Engineer: The target is an antitoxin from Streptomycetaceae: METKTYTTIDLRKGMGEILDRTRIAGEAAAITRKGKTVAYLVPAEWFEQMARGHQSHEDRRETA

The starting antibody Fv, numbered sequentially along each chain, is: VH: QVQLVQSGAEVKKPGSSVKVSCKSSGGTIILDIISWVRQAPGQGLDWMGGIAVVFGSRAYAQKFQGRVTISADIFSNTAYMELNSLTSEDTAVYFCARSAFLRGPFTIDVWGQGTTVTVSS VL: QSALTQPPAVSGTPGQRVTISCSGSDSSFARMPINWYQQFPGTAPKLLIYSNNKRPSVVPDRFSGSKSGTSASLAISGLQSEDEAEYYCAAIGDNPVITVFGGGTQLTVL

A model of the two together, with the target as the first chain:
């Protein structure tokens, strides 16, 4: 499974399609400008699951 | 496609430590969960712990808590597992694995080739 | 300690269908997604089934998974000699960093 890469020009030309493909594929994408990654596009559920795991980690630290 | 390549086999004395590396290619580890799983000869898979790299969030199996440290370096795209106070019971093949978001829960879908660690006097 | 129970061994003959069970000991099992892995001697495990019943495109469709509230099953139809391997179920926790493995099942093809 590959991480898709889009340029900032790609985003300007087809943001709706790119958002739909990211949602449908369920994969993160790297947004690049002049060959440098400037942002990541992630499915909302990806972020929510990562955040749930992080919150569980923080809760254990705070009870120590 | 993502591949995980681990550091080479190690022979260690009891009481020492081992640090195994796991280099990712074909993707960035910052978006990944990296797990460490070992397998003693003739035994099953024994989950040691893992890290959600973006947050640095770690969890360890109780039996390894206090002896194992899992880390990641996003610059070199490499995860590490260090196991201290080795005994002969730590002789095993150590795997790294990454969990991907597969349109649902995160799932271990790619495994490293394994690193044999032998602990002997 | 993890409590995913698998039979230690199962066997079958070429062409037959075999199943491998996986059961959890606590009530949370019903809500945990179950994955299945295949491992040949001397190699790393390989993903066969994820999210109870989903199959990666590279895995033949004769491998299938199912889950009820009390157990999960891996089914192998059209059994082939090359299916002889160790099979593990695994459950994913609410914290996605945590994975629980079953004890493994050795499949022998007679």
């Amino acid at each position: 499974m590959e991480t898709k890469t889009y340029t900032t020009i790609d985003l300007r030309k087809g943001m709706g399609e790119i958002l739909d493909r990211t949602r449908i594929a369920g994969e993160a994408a790297a947004i690049t400008r002049k060959g440098k990654t400037v942002a990541y596009l992630v499915p909302a559920e990806w972020f929510e699951q990562m955040a749930r795991g992080h919150q569980s980690h923080e809760d254990r630290r705070e009870t120590a | 496609q993502v591949q995980l390549v681990q550091s080479g086999a190690e022979v260690k004395k009891p009481g020492s430590s081992v640090k195994v590396s796991c280099k990712s290619s074909g993707g960035t580890i910052i978006l990944d969960i990296i797990s460490w799983v070992r397998q003693a000869p003739g035994q099953g898979l024994d989950w040691m712990g893992g890290i959600a790299v973006v947050f640095g969030s770690r969890a360890y199996a109780q039996k390894f808590q206090g002896r194992v440290t899992i880390s990641a370096d996003i610059f070199s795209n490499t995860a590490y597992m260090e196991l201290n106070s080795l005994t002969s019971e730590d002789t095993a093949v150590y795997f790294c694995a990454r969990s991907a978001f597969l349109r649902g829960p995160f799932t271990i879908d790619v495994w490293g080739q394994g690193t044999t660690v032998t602990v002997s006097s | 300690q993890s409590a995913l129970t698998q039979p230690p061994a199962v066997s079958g003959t070429p062409g037959q269908r075999v199943t491998i069970s996986c059961s959890g000991s606590d009530s949370s099992f019903a809500r945990m997604p179950i994955n299945w892995y295949q491992q040949f001697p001397g190699t790393a495990p390989k993903l066969l089934i994820y999210s109870n019943n989903k199959r990666p495109s590279v895995v033949p469709d004769r491998f299938s998974g199912s889950k009820s509230g009390t157990s999960a099953s891996l089914a192998i139809s059209g059994l082939q000699s090359e299916d002889e391997a160790e099979y593990y179920c695994a459950a994913i926790g609410d914290n996605p960093v945590i994975t629980v493995f079953g004890g493994g099942t050795q499949l022998t093809v007679l």

Analyst: All structures and binding outcomes here come from computation, not from measurement.

Engineer: What does VH L31W with VL V97I do? Leu31 rests against target Tyr40 and Trp46, while Val97 has no steady contact.

Analyst: The design ranks worse than the start, which remains the working design. It has no reliable pose, so contacts cannot explain why.

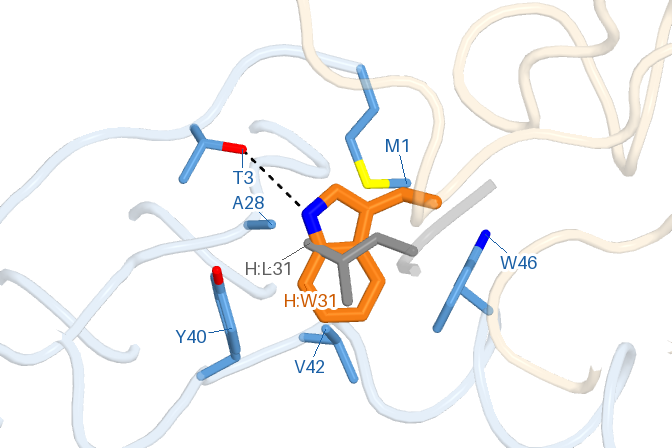
VH L31W near target Tyr40 and Trp46, with the old side chain gray, the new one orange and target residues blue. The close-ups each come from a single predicted structure, whose polar contacts are dashed; a bond that most other predictions lack is treated as absent in the text.

Engineer: What about VH D32E/A100M/L102K? Asp32 grazes target Met50, Ala100 has no regular partner, and Leu102 lies against target Met1.

Analyst: It ranks about the same and is not kept. Glu32 grazes target Met1, and neither Met100 nor Lys102 holds a contact, suggesting that Leu102's packing matters little.

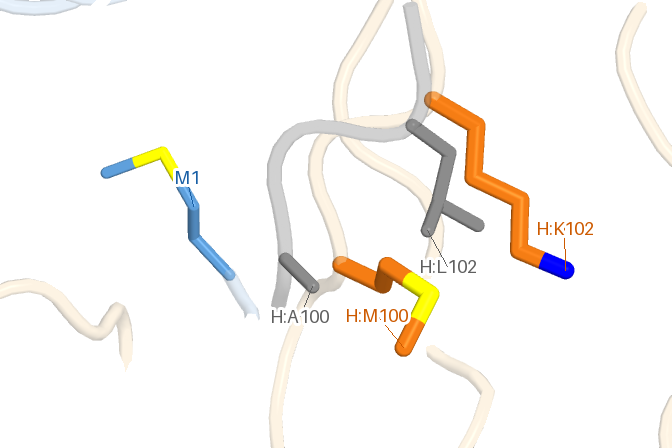
VH A100M/L102K beside target Met1.

Engineer: And VH L31R/S57G/P105K? Besides Leu31, this replaces Ser57, which hydrogen-bonds to target His54 and touches His57, and Pro105, which brushes target Gln49.

Analyst: The ranking hardly moves, so the start stays. In a shifted pose, Arg31 meets target Met1 and Trp46 and hydrogen-bonds to Thr3. Gly57 loses the serine's bond, and Lys105 only brushes Gln49. Gains and losses may cancel.

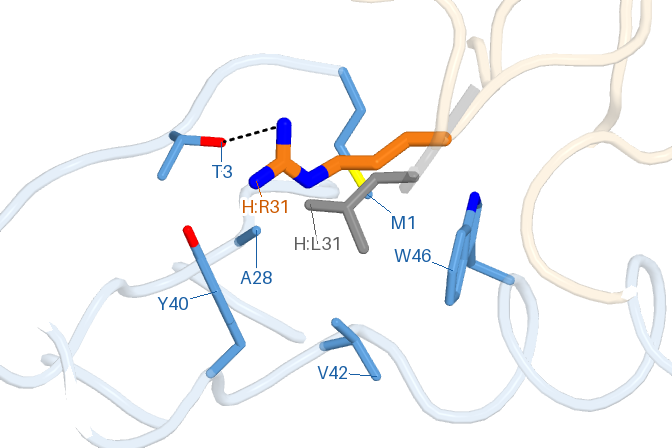
VH L31R among target Met1, Thr3 and Trp46.

Engineer: How does VH T28N/F106L fare? Thr28 touches target Tyr40, and Phe106 in CDR-H3 sits against target Trp46, Gln49 and Met50.

Analyst: It is expected to be a much weaker binder, with no dependable pose. Leucine may cover that patch less well than a flat ring, though either mutation could be responsible.

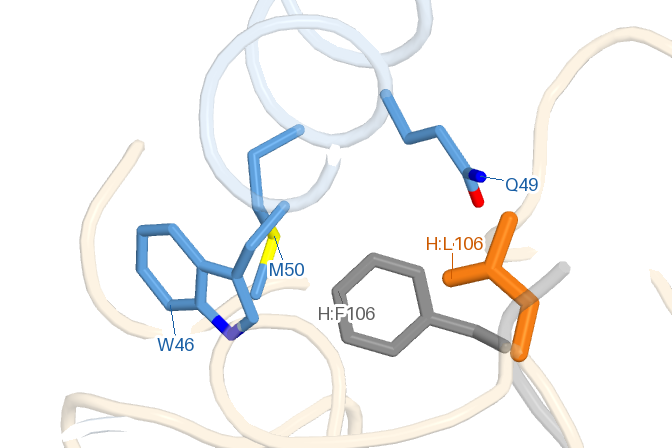
VH F106L overlaid on the earlier pose, with target Trp46, Gln49 and Met50.

Engineer: What of VH L31W/A52G? Leu31 contacts target Tyr40 and Trp46, and Ala52 in CDR-H2 just reaches target Met50.

Analyst: This ranks worse than the start. The antibody cannot be placed confidently, leaving the cause open.

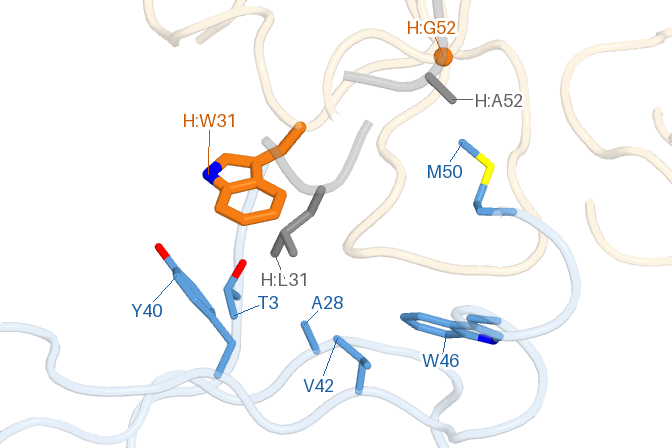
VH L31W/A52G with target Tyr40, Trp46 and Met50.

Engineer: And VH L31F/I33P/F106L? Leu31 and Phe106 share target Trp46, while Ile33 leans on target Met50.

Analyst: A weaker binder is expected, and the pose is uncertain. Proline might distort CDR-H1, or the Phe106 ring might be missed.

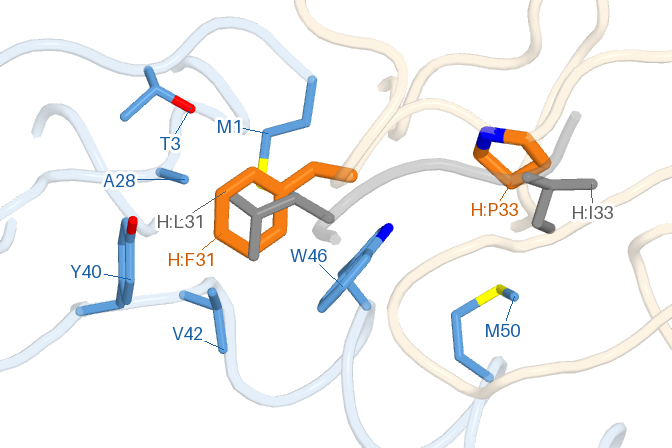
VH L31F/I33P near target Tyr40, Trp46 and Met50.

Engineer: What happens with VH L31W/P105R? The leucine lies on target Tyr40 and Trp46, and the proline skims target Gln49.

Analyst: It ranks far better and becomes the working design. The pose shifts, and Trp31 nestles among target Met1, Ala28, Tyr40, Val42 and Trp46, hydrogen-bonding to Thr3 and, through its backbone, to Trp46. The broad indole plausibly fills this largely nonpolar patch better than leucine. Yet both earlier L31W designs, which kept Pro105, ranked worse. Arg105 scarcely reaches Gln49, so replacing proline may instead help by letting CDR-H3 adjust.

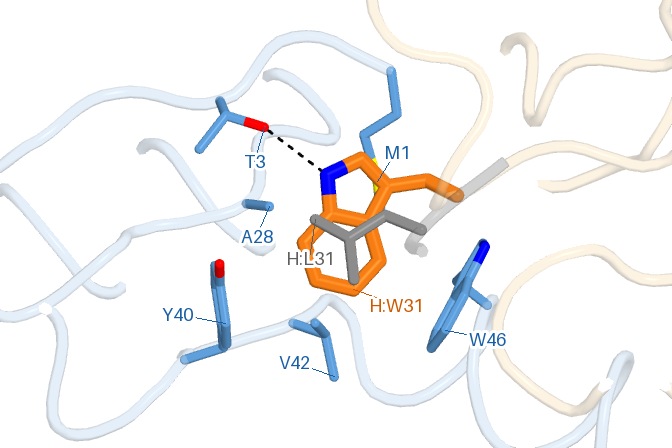
VH L31W among target Met1, Thr3, Ala28, Tyr40, Val42 and Trp46.

Engineer: On that background, what does VL A30E/V97I do? Neither old residue has a steady target contact.

Analyst: It ranks about level with the working design and is dropped. Ile97 reaches target Gly53 and Glu30 finds no partner, so that small extra contact seems to add little.

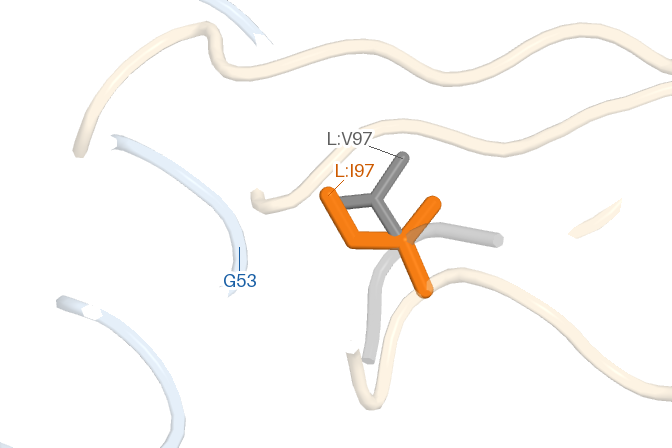
VL V97I beside target Gly53.

Engineer: How about VH G104D/F106H? The Gly104 backbone hydrogen-bonds to target Gln49, and Phe106 covers target Trp46, Gln49 and Met50.

Analyst: The design ranks far worse. Both new residues keep those contacts, so the contacts alone do not explain it. Histidine may be too polar for the patch, or aspartate may strain the loop.

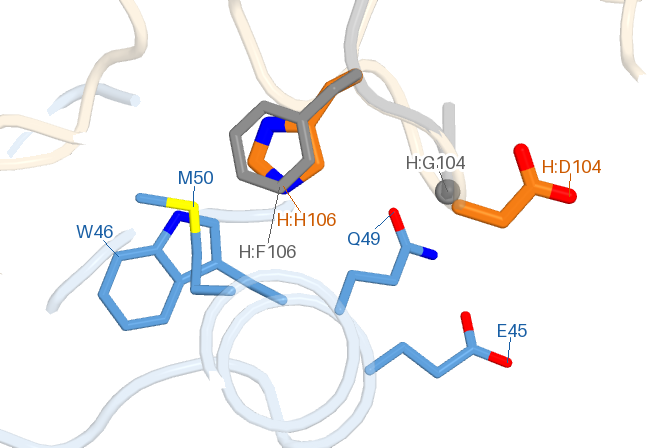
VH G104D/F106H with target Trp46, Gln49 and Met50.

Engineer: And VH T28M/F106Y? Thr28 now just grazes target Thr3, and Phe106 sits on the same patch.

Analyst: This is expected to be a far weaker binder, without a trustworthy pose. Tyrosine's hydroxyl may be hard to accommodate, although Met28 could contribute.

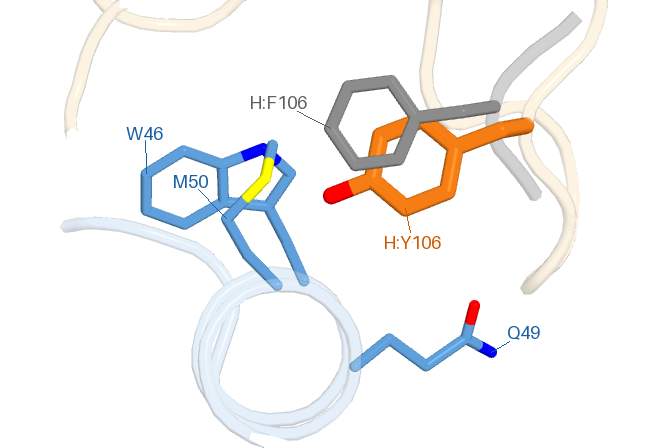
VH F106Y near target Trp46, Gln49 and Met50.

Engineer: What about VH F106D with VL N95V/I98Y? Phe106 meets target Trp46, Gln49 and Met50, Asn95 touches target Gly53, and Ile98 has no lasting contact.

Analyst: It ranks far worse, and no clear pose emerges. A charge against tryptophan and methionine is probably costly, but the VL mutations cannot be excluded.

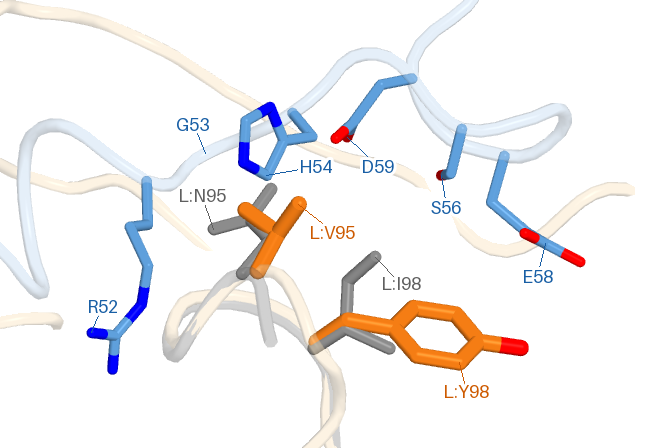
VL N95V/I98Y overlaid on the earlier pose, near target Arg52, Gly53 and His54.

Engineer: What does VH W31L/F55M/F106V do? Trp31 fills the patch around target Tyr40, Phe55 touches target Phe47 and Met50, and Phe106 also rests on Met50.

Analyst: A much weaker binder is expected. The pose shifts, and Leu31 keeps only target Tyr40, Val42 and Trp46. Met55 meets target Met50, Ala51 and His54, while Val106 hardly reaches the target. Losing three aromatic side chains likely thins the packing.

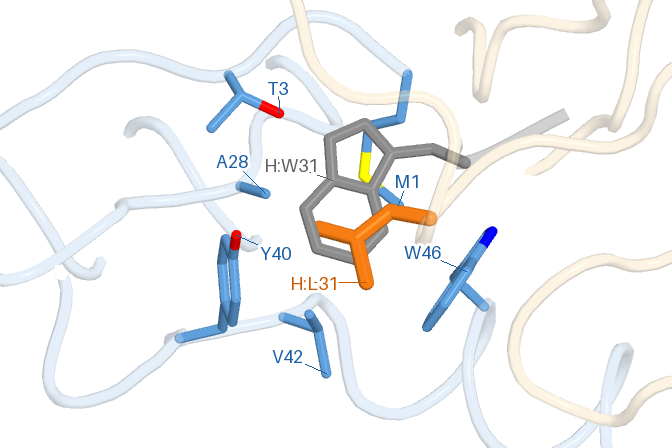
VH W31L with target Tyr40, Val42 and Trp46.

Engineer: And VH R58K/R105P? Arg58 has no steady contact in the working design, and Arg105 skims target Gln49.

Analyst: It ranks far worse, with no reliable pose. Direct contacts offer no explanation, but every design pairing Trp31 with Pro105 loses ground, which suggests the two positions are coupled. R58K may also play a part.

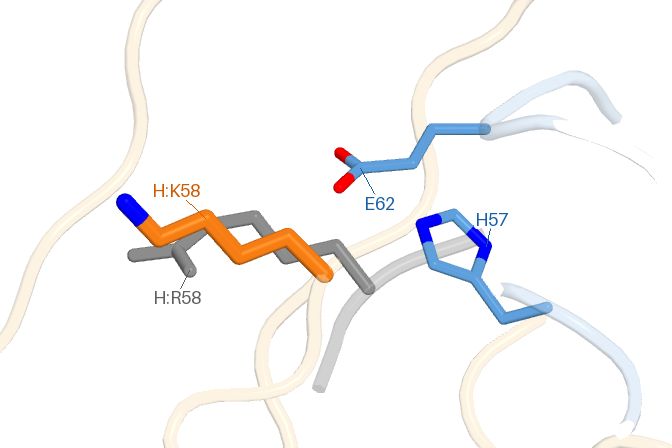
VH R58K near target His57 and Glu62.

Engineer: How does VH A52G with VL I92V/V97I fare? Ala52 now presses on target Met50, while neither VL residue has a regular partner.

Analyst: It is expected to be a stronger binder and becomes the working design. Gly52 only grazes Met50, Ile97 meets target Gly53, and the VH Arg58 backbone bonds to target His57. Those last two contacts also appear with VL A30E/V97I, which gains nothing. Smaller residues at VH 52 or VL 92 may therefore help the loops settle, though neither is isolated and A52G earlier belonged to a worse design.

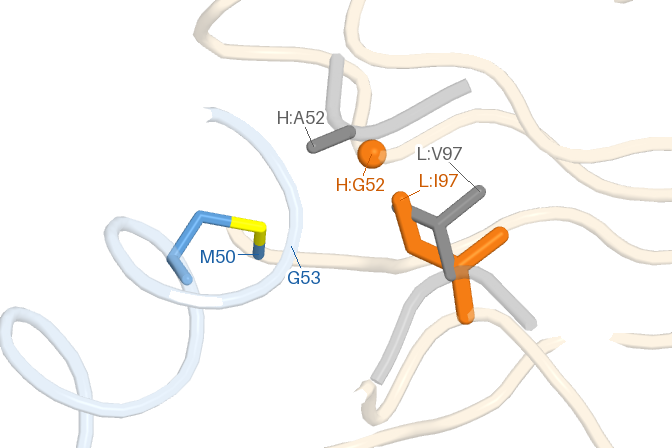
VH A52G and VL V97I with target Met50 and Gly53.

Engineer: What of VH F55I/F101L with VL I97V? On the target, Phe55 touches Phe47, Met50 and His54, Phe101 touches Pro43, Glu45 and Trp46, and Ile97 touches Gly53.

Analyst: That ranks far worse. Leu101 keeps its partners, but Ile55 loses Phe47, Val97 loses Gly53, and VH Ser57 lets go of target His54. Branched side chains may be poor substitutes for broad rings here.

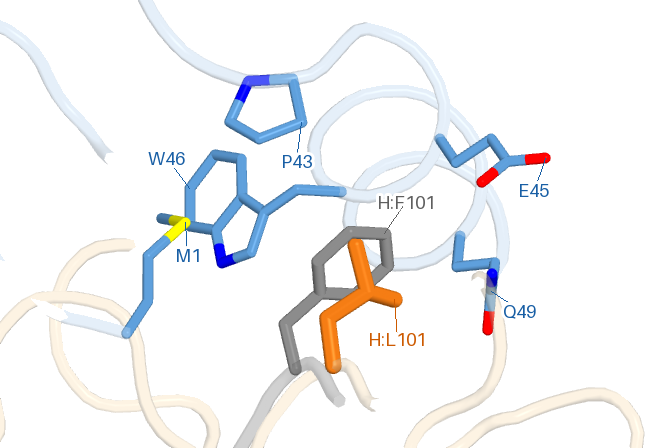
VH F101L beside target Pro43, Glu45 and Trp46.

Engineer: And VH V54S/F55E? Val54 lies against target Trp46 and Met50, next to Phe55 on target Phe47, Met50 and His54.

Analyst: This is expected to be a far weaker binder. Ser54 keeps Trp46 and Glu55 hydrogen-bonds to His54, but both leave Met50. The new bond apparently cannot repay the lost nonpolar packing.

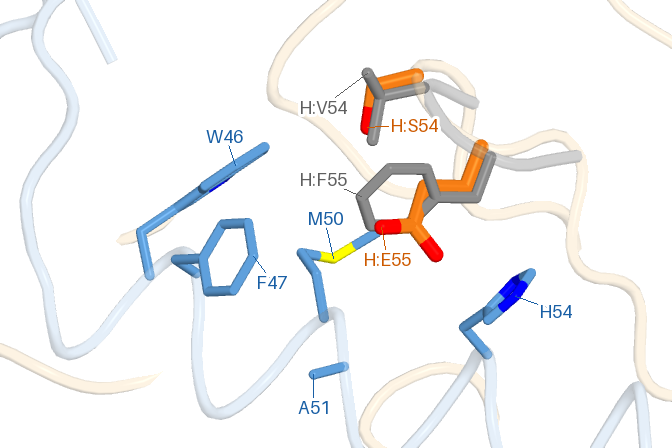
VH V54S/F55E with target Trp46, Phe47, Met50 and His54.

Engineer: What about VH W31L/R105P with VL I97T? Trp31 occupies the patch around target Tyr40, Arg105 brushes target Gln49, and Ile97 contacts target Gly53.

Analyst: It ranks far worse and cannot be placed confidently. Undoing the L31W/P105R pair is the likely cause, with any effect of Thr97 unresolved.

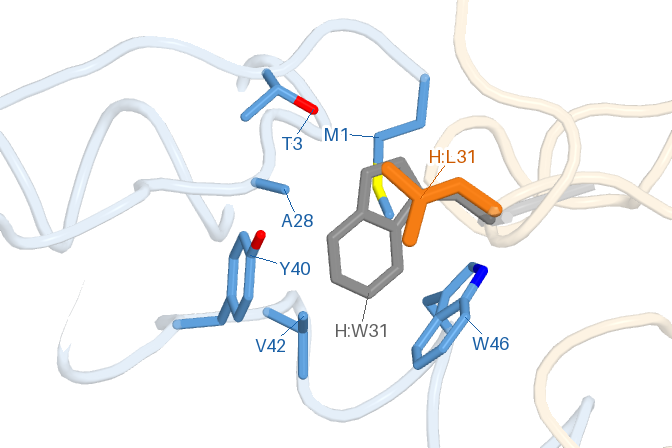
VH W31L overlaid on the earlier pose, among target Thr3, Tyr40 and Trp46.

Engineer: And VH T28L/W31R/I33M? Thr28 grazes target Thr3, Trp31 spans that same patch, and Ile33 rests on target Met50.

Analyst: A much weaker binder is expected. Leu28 holds no contact and Met33 keeps Met50. Arg31 retains both hydrogen bonds but loses packing against target Ala28, Tyr40, Val42 and Trp46, suggesting that tryptophan's surface matters beyond its bonds.

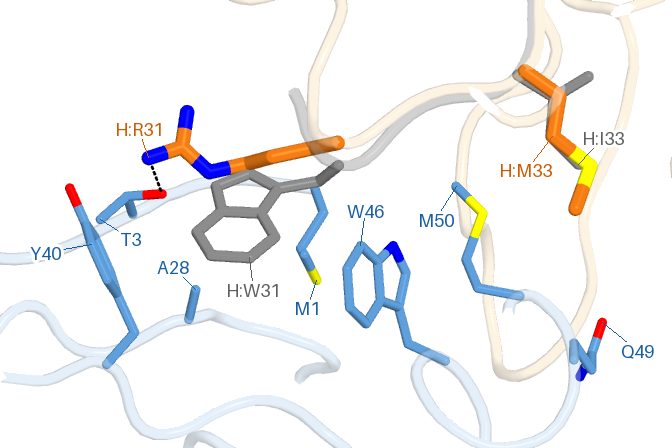
VH W31R/I33M near target Met1, Thr3, Trp46 and Met50.

Engineer: Which design is best overall?

Analyst: The one carrying VH L31W/A52G/P105R and VL I92V/V97I. It ranks far better than the start, and its predicted interface is moderately confident. Its sequence is: VH: QVQLVQSGAEVKKPGSSVKVSCKSSGGTIIWDIISWVRQAPGQGLDWMGGIGVVFGSRAYAQKFQGRVTISADIFSNTAYMELNSLTSEDTAVYFCARSAFLRGRFTIDVWGQGTTVTVSS VL: QSALTQPPAVSGTPGQRVTISCSGSDSSFARMPINWYQQFPGTAPKLLIYSNNKRPSVVPDRFSGSKSGTSASLAISGLQSEDEAEYYCAAVGDNPIITVFGGGTQLTVL

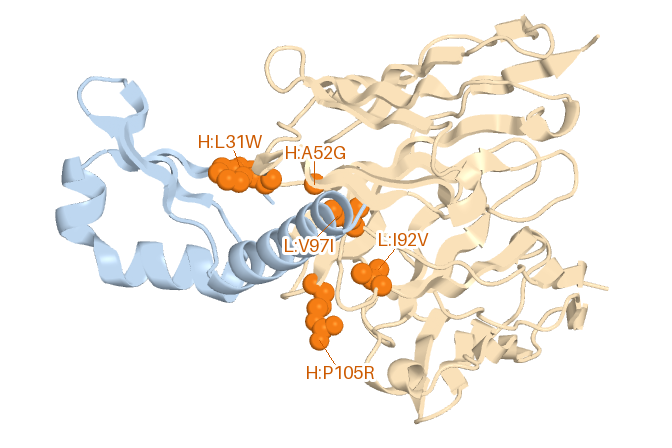
The final complex, with the target pale blue, the binder pale orange and side chains that differ from the start as orange spheres.

Engineer: What does this target want from a binder?

Analyst: The predictions favor aromatic and nonpolar cover for the target helix bearing Trp46 and Met50, and for the nearby Tyr40 patch. In VH, that means Trp31 paired with Arg105, phenylalanines at 55, 101 and 106, and nonpolar Ile33 and Val54. VH Ser57 and the backbones of Arg58 and Gly104 add hydrogen bonds, while VL Ile97 reaches target Gly53.

They disfavor VH Pro105 alongside Trp31, polar residues at VH 54 and 55, and trading the aromatics for smaller side chains. Every design replacing VH Phe106 ranks worse, even with tyrosine. Because the mutations always come in groups, each single-position preference remains an inference.